The target is histone H1.

Target sequence: MNKFSSVKDLVMSLESDFEKFYEKGNSAAGTRVRKGMQDLKNLAQDLRKEVQDMKNNAAGGSEETAKAGAKKSTTKAKK

Starting minibinder sequence: SSEEEIEREVKRFVRRLERALESGDKEEALEIILEGLYDQAEEIEESEDEEYYMRKLLKYIRAALPFLNKIEALEASD

The predicted pose of the binder on its target:
């Protein structure tokens, strides 16, 4: 399954559970919203780790030592 | 008001997504969505105003769904 479809399915399920929780007062839907939020955080962390691993491999590992010494002040605001 | 602030944040989120898809960068668009949703989900767990952040997250979710549909359609046409 590709990552775009996985994210879409999860977000659609979350939206549906939010709607049931707010519009119908469904407490079971509220529990599913909380689980879905955890699933979202896990999925986002997995994808961020995958991208970081790809950058490390492409850089041949030398960027790793530079990143370890660098401050976390860089925000990528450039286009 | 706090409602106006939410609307401005969601609008900025949407504008970032629009720019990513205009450049054809589906992975950048996905990353923007995940980052935006992740940040709101984290605030829900850490804030005493849980209901405020839950409503904010729902607005982000609803704003993101059209872009996820567009990304999936672009993927299928490629």
């Amino acid at each position: 399954m590709n990552k775009f479809s996985s994210v879409k399915d999860l977000v659609m399920s979350l939206e549906s559970d939010f709607e049931k929780f707010y519009e119908k007062g469904n407490s079971a839907a509220g529990t599913r919203v909380r689980k879905g939020m955890q699933d979202l955080k896990n999925l986002a962390q997995d994808l961020r780790k995958e991208v970081q691993d790809m950058k490390n491999n492409a850089a041949g590992g030398s960027e790793e030592t530079a990143k370890a010494g660098a401050k976390k002040s860089t925000t990528k605001a450039k286009k | 008001s706090s409602e106006e602030e939410i609307e401005r944040e969601v609008k900025r989120f949407v504008r970032r997504l629009e720019r990513a898809l205009e450049s054809g960068d589906k992975e950048e668009a996905l990353e923007i969505i995940l980052e935006g949703l992740y940040d709101q989900a984290e605030e829900i767990e850490e804030s005493e105003d849980e209901e405020y952040y839950m409503r904010k997250l729902l607005k982000y979710i609803r704003a993101a769904l059209p872009f996820l549909n567009k990304i999936e359609a672009l993927e299928a046409s490629d």

Every structure and outcome here is a computed prediction, not a measurement.

## Variant 1

With p.Glu42Pro and p.Leu68Gln in the binder, binding is expected to decrease relative to the starting sequence, which remains the working design. Binder Leu68 lies against target Val7, Lys8 and Val11, whereas glutamine meets target Phe4 in a shifted pose. Lost hydrophobic packing could be responsible, as could a proline straining the binder's second helix.

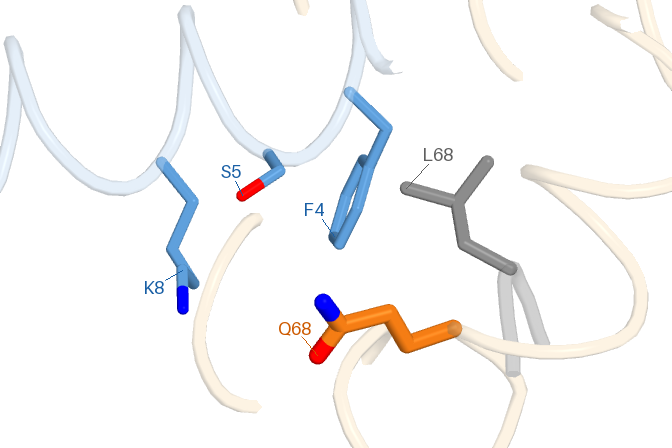
Mutation p.Leu68Gln near target Phe4, Ser5 and Lys8, with the old binder overlaid on the new pose (old side chain gray, new orange, target residues blue). The close-ups each come from a single predicted structure, whose polar contacts are dashed; the discussion ignores those that don't recur across predictions.

## Variant 2

The interface with p.Lys26Asn, p.Met54Val and p.Leu65Ile is predicted to be worse than the working design's. Binder residue 26 nearly leaves target Phe4, residue 54 trades target Phe21 for Tyr22, and residue 65 loses target Glu15. Shorter or beta-branched side chains may fit less well, and none is kept.

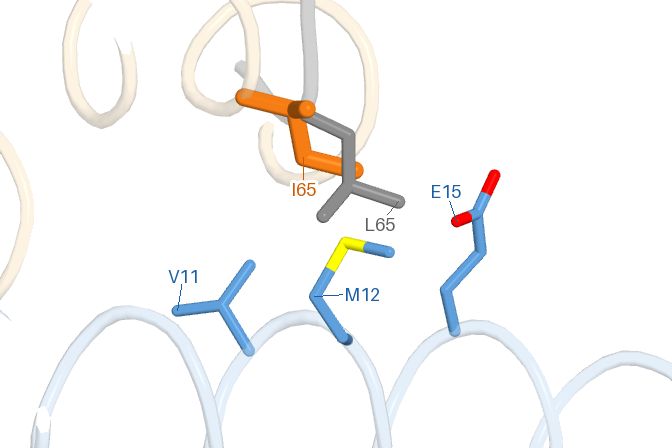
Mutation p.Leu65Ile beside target Val11, Met12 and Glu15.

## Variant 3

For p.Leu58Tyr with p.Asn69Gln, the predicted outcome is a gain of affinity. Like the leucine, binder Tyr58 contacts target Phe18 and Tyr22, but its ring may suit these aromatic neighbors better. Binder Gln69 rests against target Lys8, where asparagine made a hydrogen bond. Both mutations enter the working design.

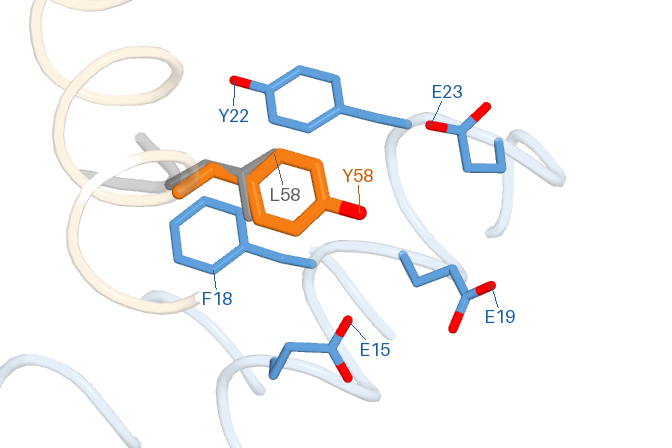
Mutation p.Leu58Tyr among target Phe18, Glu19, Tyr22 and Glu23.

## Variant 4

The predicted effect of p.Glu75Arg is that binding gets neither stronger nor weaker. Either side chain lies against target Phe4. Elsewhere, the binder gains contacts with target Leu47 and Arg48 but loses those with Lys3, perhaps an even trade. The working design is unchanged.

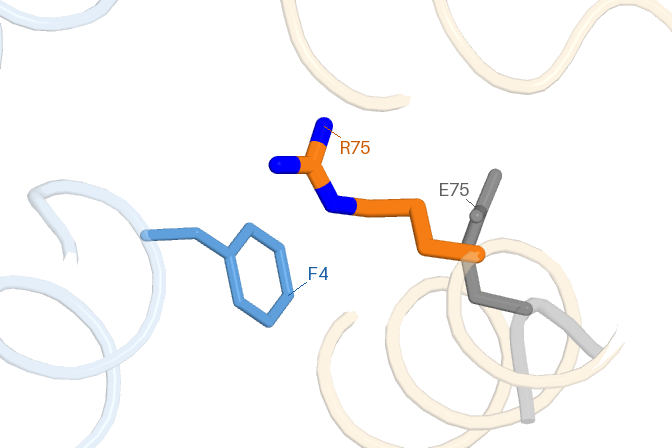
Mutation p.Glu75Arg beside target Phe4, with the old binder overlaid on the new pose.

## Variant 5

Once p.Glu27Asp and p.Leu57Ala are introduced, the binder is predicted to bind more tightly. Binder residue 27 gives up its salt bridge to target Lys3, and Ala57 keeps target Phe18 but loses Met37. Meanwhile, binder Glu31 and Leu34 engage target Arg48, suggesting that the smaller side chains let the helices settle differently. Both mutations are kept.

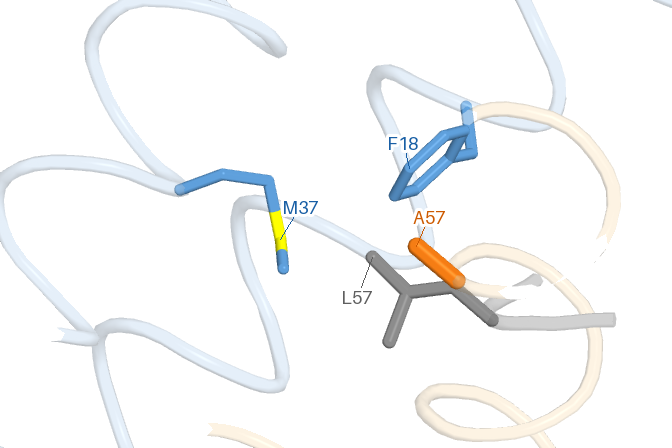
Mutation p.Leu57Ala beside target Phe18 and Met37.

## Variant 6

With p.Leu37Pro, binding is expected to decrease. Proline still touches target Leu40, but binder Glu31 and Leu34 lose target Arg48. Lacking a backbone amide hydrogen, proline probably distorts the second helix. The binder keeps Leu37.

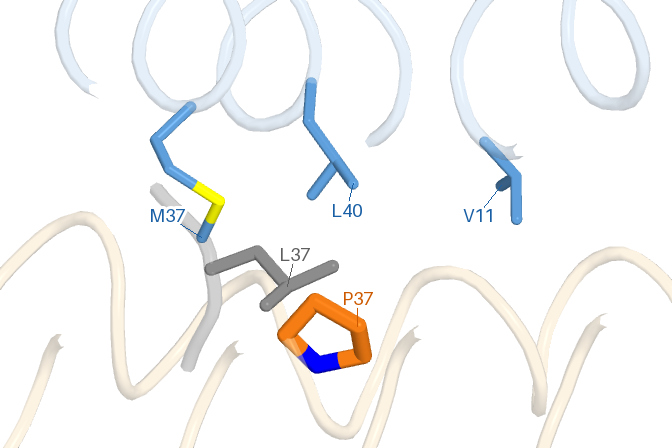
Mutation p.Leu37Pro near target Val11, Met37 and Leu40.

## Variant 7

The interface with p.Glu75Arg, now made in the current working design, is predicted to be better. Here binder Glu75 has no lasting target contact, and arginine reaches target Phe4. In variant 4, glutamate already touched that ring, which may explain why the same mutation was neutral there. Arginine is carried forward.

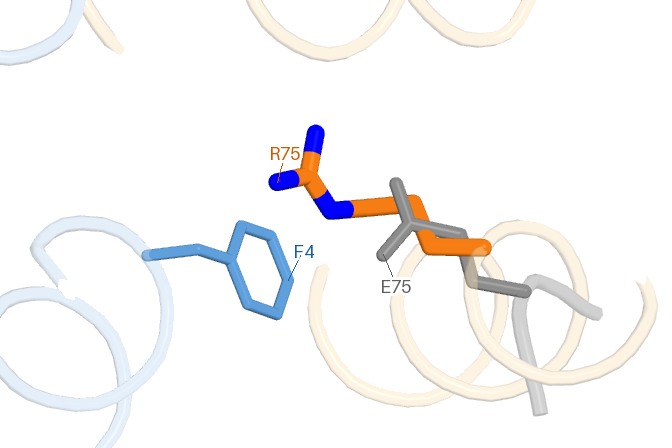
Mutation p.Glu75Arg beside target Phe4.

## Variant 8

For p.Ile71Arg with p.Glu72Gln, the predicted outcome is a large loss of affinity. Binder residue 72 exchanges its salt bridge to target Lys8 for a hydrogen bond. Binder Arg71 still meets target Phe4, but residues 72 and 75 no longer do. Extra positive charge near a target lysine may be unfavorable, and both mutations are dropped.

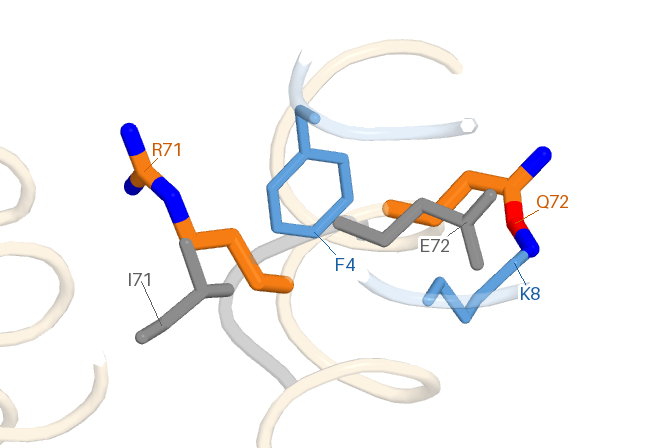
Mutations p.Glu72Gln and p.Ile71Arg near target Phe4 and Lys8.

## Variant 9

The expected effect of p.Glu31Ile, p.Glu35Asp and p.Glu42Arg is stronger binding. The salt bridge to target Arg48 passes from binder residue 31 to Asp35, while Ile31 covers target Arg48 and Val51. This plausibly adds hydrophobic contact without sacrificing the charge pair. Binder residue 42 largely withdraws from target Lys41, and binder Glu28 pairs with target Lys55. All three mutations are kept.

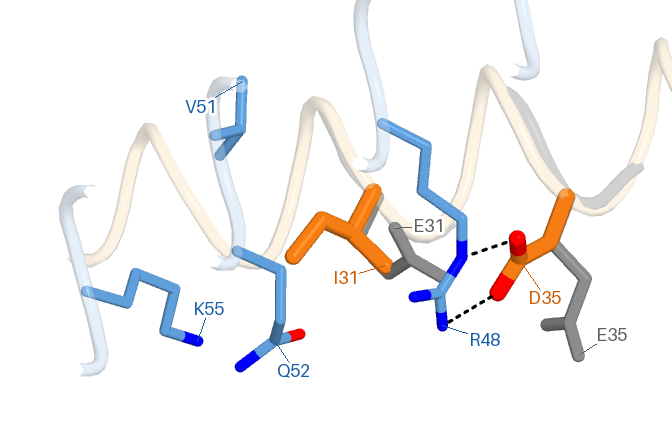
Mutations p.Glu31Ile and p.Glu35Asp near target Arg48, Val51, Gln52 and Lys55.

## Variant 10

Once p.Ile44Trp, p.Met54Trp and p.Ile71Tyr are introduced, predicted binding becomes much weaker. The rings retain their predecessors' contacts, and binder Trp44 adds target Arg34, yet binder Leu30, Ala41 and Glu45 each lose packing. The added bulk may hold the helices apart. The working design stands.

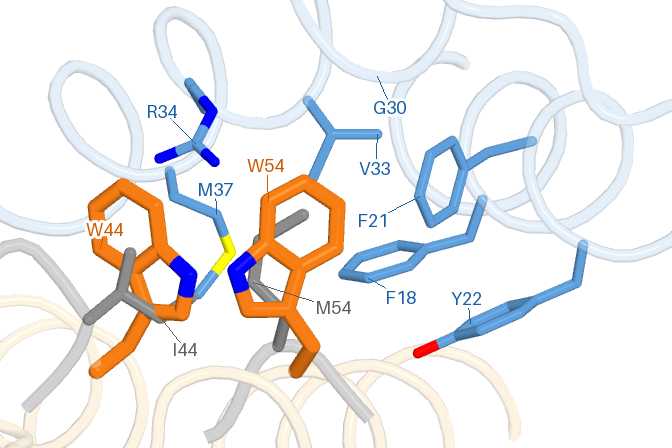
Mutations p.Met54Trp and p.Ile44Trp among target Phe18, Phe21, Val33, Arg34 and Met37.

## Variant 11

With p.Ala57Asp and p.Leu68His, binding is expected to fall sharply. Binder Asp57 puts a charge against target Phe18 and Met37. Binder His68 hydrogen-bonds to the backbone of target Phe4 but loses target Val11. Burying polar groups on these nonpolar surfaces is probably costly, and neither is retained.

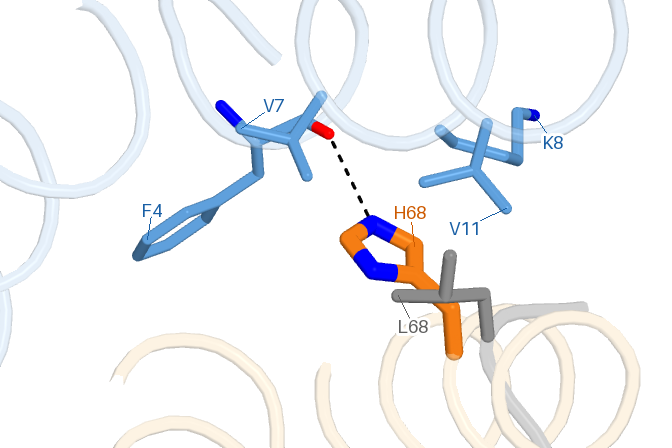
Mutation p.Leu68His among target Phe4, Val7, Lys8 and Val11.

## Variant 12

The modelled interface with p.Ala41Asp is far worse than the working design's. Like alanine, aspartate sits against target Met37 and Lys41, and it adds a hydrogen bond to that lysine's backbone. However, binder Met54 loses target Phe21, and binder Ala57 loses target Phe18. The site seems to suit a small, uncharged residue, and alanine stays.

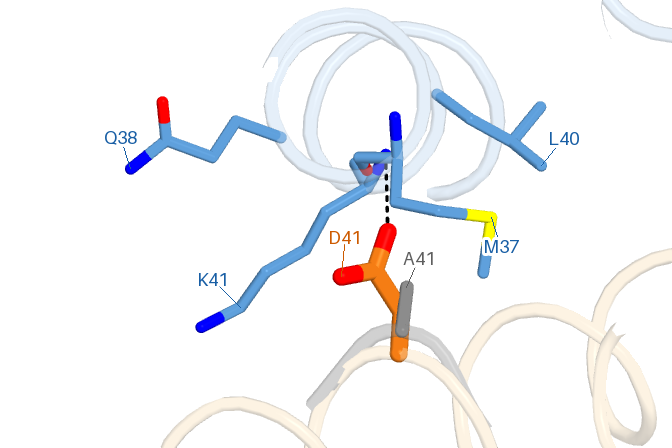
Mutation p.Ala41Asp beside target Met37, Gln38, Leu40 and Lys41.

## Variant 13

For p.Leu30His, p.Arg55His and p.Leu65Val, the prediction is a large loss of affinity. Binder residue 30 loses target Leu47 and Val51, residue 55 loses its backbone hydrogen bond to target Tyr22, and residue 65 loses target Val11. Packing around target Phe4 also thins. These effects cannot be separated, and the variant is set aside.

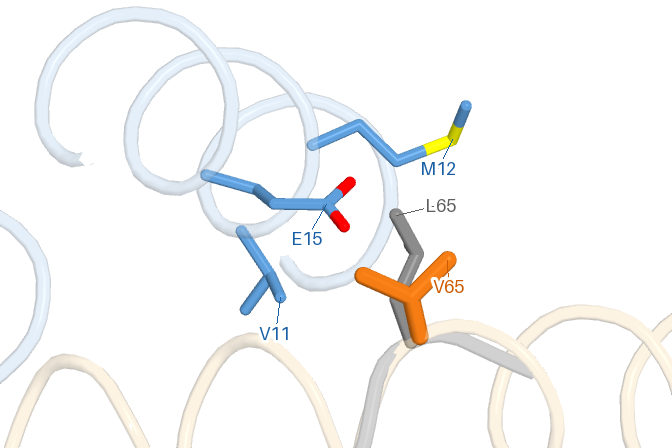
Mutation p.Leu65Val near target Val11, Met12 and Glu15, with the old binder overlaid on the new pose.

## Variant 14

The expected effect of p.Ile31Gln, p.Leu37Met and p.Tyr38Asp is much weaker binding. Binder Met37 keeps contact with target Leu40, and binder Gln31 hydrogen-bonds to the backbone of target Arg48. Binder Asp38 forms polar links to target Gln45 and Arg48 but lacks tyrosine's packing against target Lys41 and Gln45. The new bonds apparently fail to repay the lost nonpolar surface, and nothing is kept.

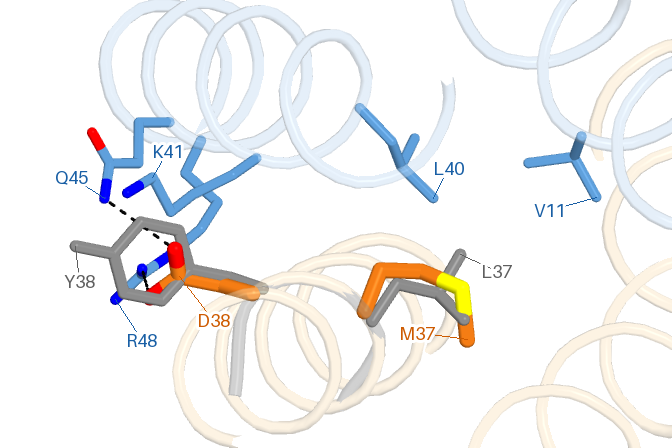
Mutations p.Tyr38Asp and p.Leu37Met near target Leu40, Lys41, Gln45 and Arg48.

## Variant 15

Once p.Glu28Asp and p.Gln40Asp are introduced, predicted binding stays about the same. Binder residue 28 loses its salt bridge to target Lys55, while residue 40 only grazes target Met37 either way. A new bridge from binder Arg62 to target Glu15 may compensate. The working design is unchanged.

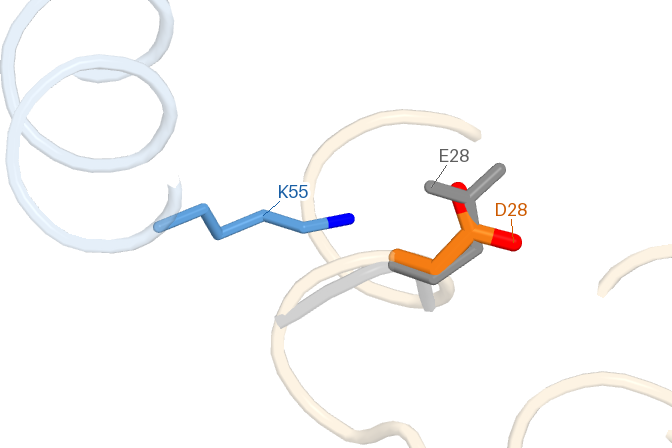
Mutation p.Glu28Asp beside target Lys55.

## Variant 16

With p.Ile31Phe, p.Tyr38Phe and p.Leu65Gln, binding is expected to decrease. Both phenylalanines preserve the earlier packing. Binder Gln65 loses target Val11 but hydrogen-bonds to target Glu15, and binder Leu30 loses target Leu47. These contacts do not clearly explain the decline, and the mutations are dropped.

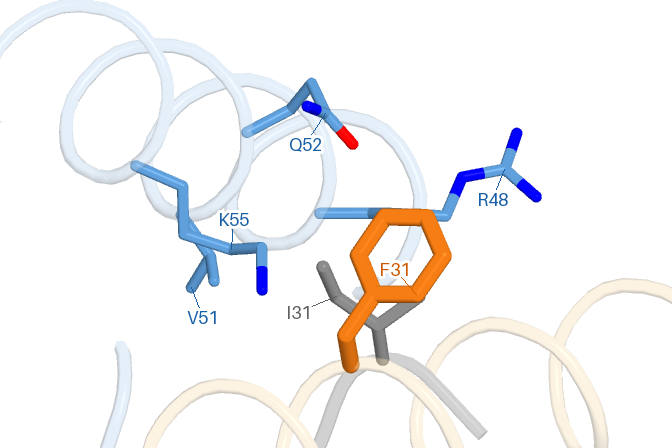
Mutation p.Ile31Phe near target Arg48, Val51, Gln52 and Lys55.

## Variant 17

The interface with p.Leu65Thr and p.Glu72Ala is predicted to roughly equal the working design's. Binder Thr65 loses target Val11 and hydrogen-bonds to target Glu15. Binder Ala72 still touches target Phe4 and Lys8, without the salt bridge. Neither lost contact seems essential, although gains elsewhere may offset them. Neither mutation is adopted.

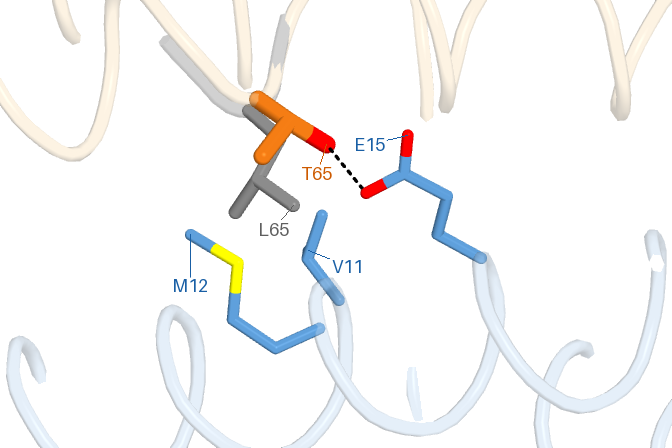
Mutation p.Leu65Thr beside target Val11, Met12 and Glu15.

## The final design

The best design is variant 9, predicted to bind far better than the start. It carries p.Glu27Asp, p.Glu31Ile, p.Glu35Asp, p.Glu42Arg, p.Leu57Ala, p.Leu58Tyr, p.Asn69Gln and p.Glu75Arg.

Final sequence: SSEEEIEREVKRFVRRLERALESGDKDEALIIILDGLYDQAREIEESEDEEYYMRKAYKYIRAALPFLQKIEALRASD

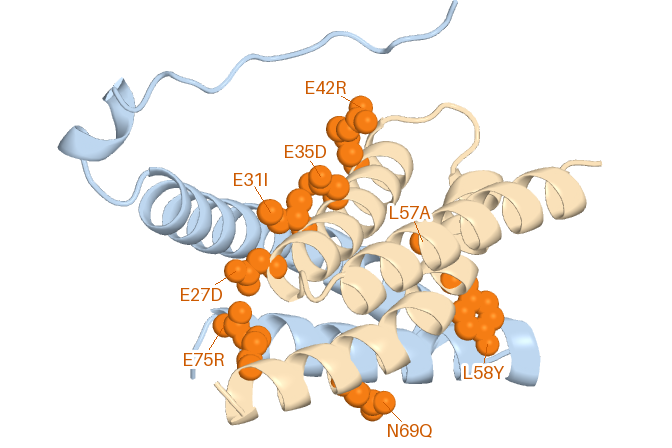
The final complex, with the target pale blue, the binder pale orange and the mutated side chains as orange spheres.

## What this target wants

The predictions favor a largely hydrophobic face across the binder's second and third helices. On the second, binder Leu30, Ile31, Leu34 and Leu37 cover target Leu40, Ala44, Leu47 and Val51, while binder Tyr38 lies against target Lys41 and Gln45. On the third, binder Met54, Tyr58 and Ile61 surround target Phe18, and binder Leu68, Ile71 and the long Arg75 meet target Phe4. Small, uncharged residues are favored at binder positions 41 and 57, opposite target Met37.

Acidic binder residues 35, 45 and 50 complement target Arg48, Lys41 and Arg34, respectively. The salt bridges from binder positions 28 and 72 appear replaceable.

The predictions disfavor proline in the second helix and aspartate at binder position 41. With less certainty, because the mutations come in groups, they also disfavor polar replacements at binder positions 30, 38, 57, 68 and 71, and simultaneous bulky rings at 44, 54 and 71.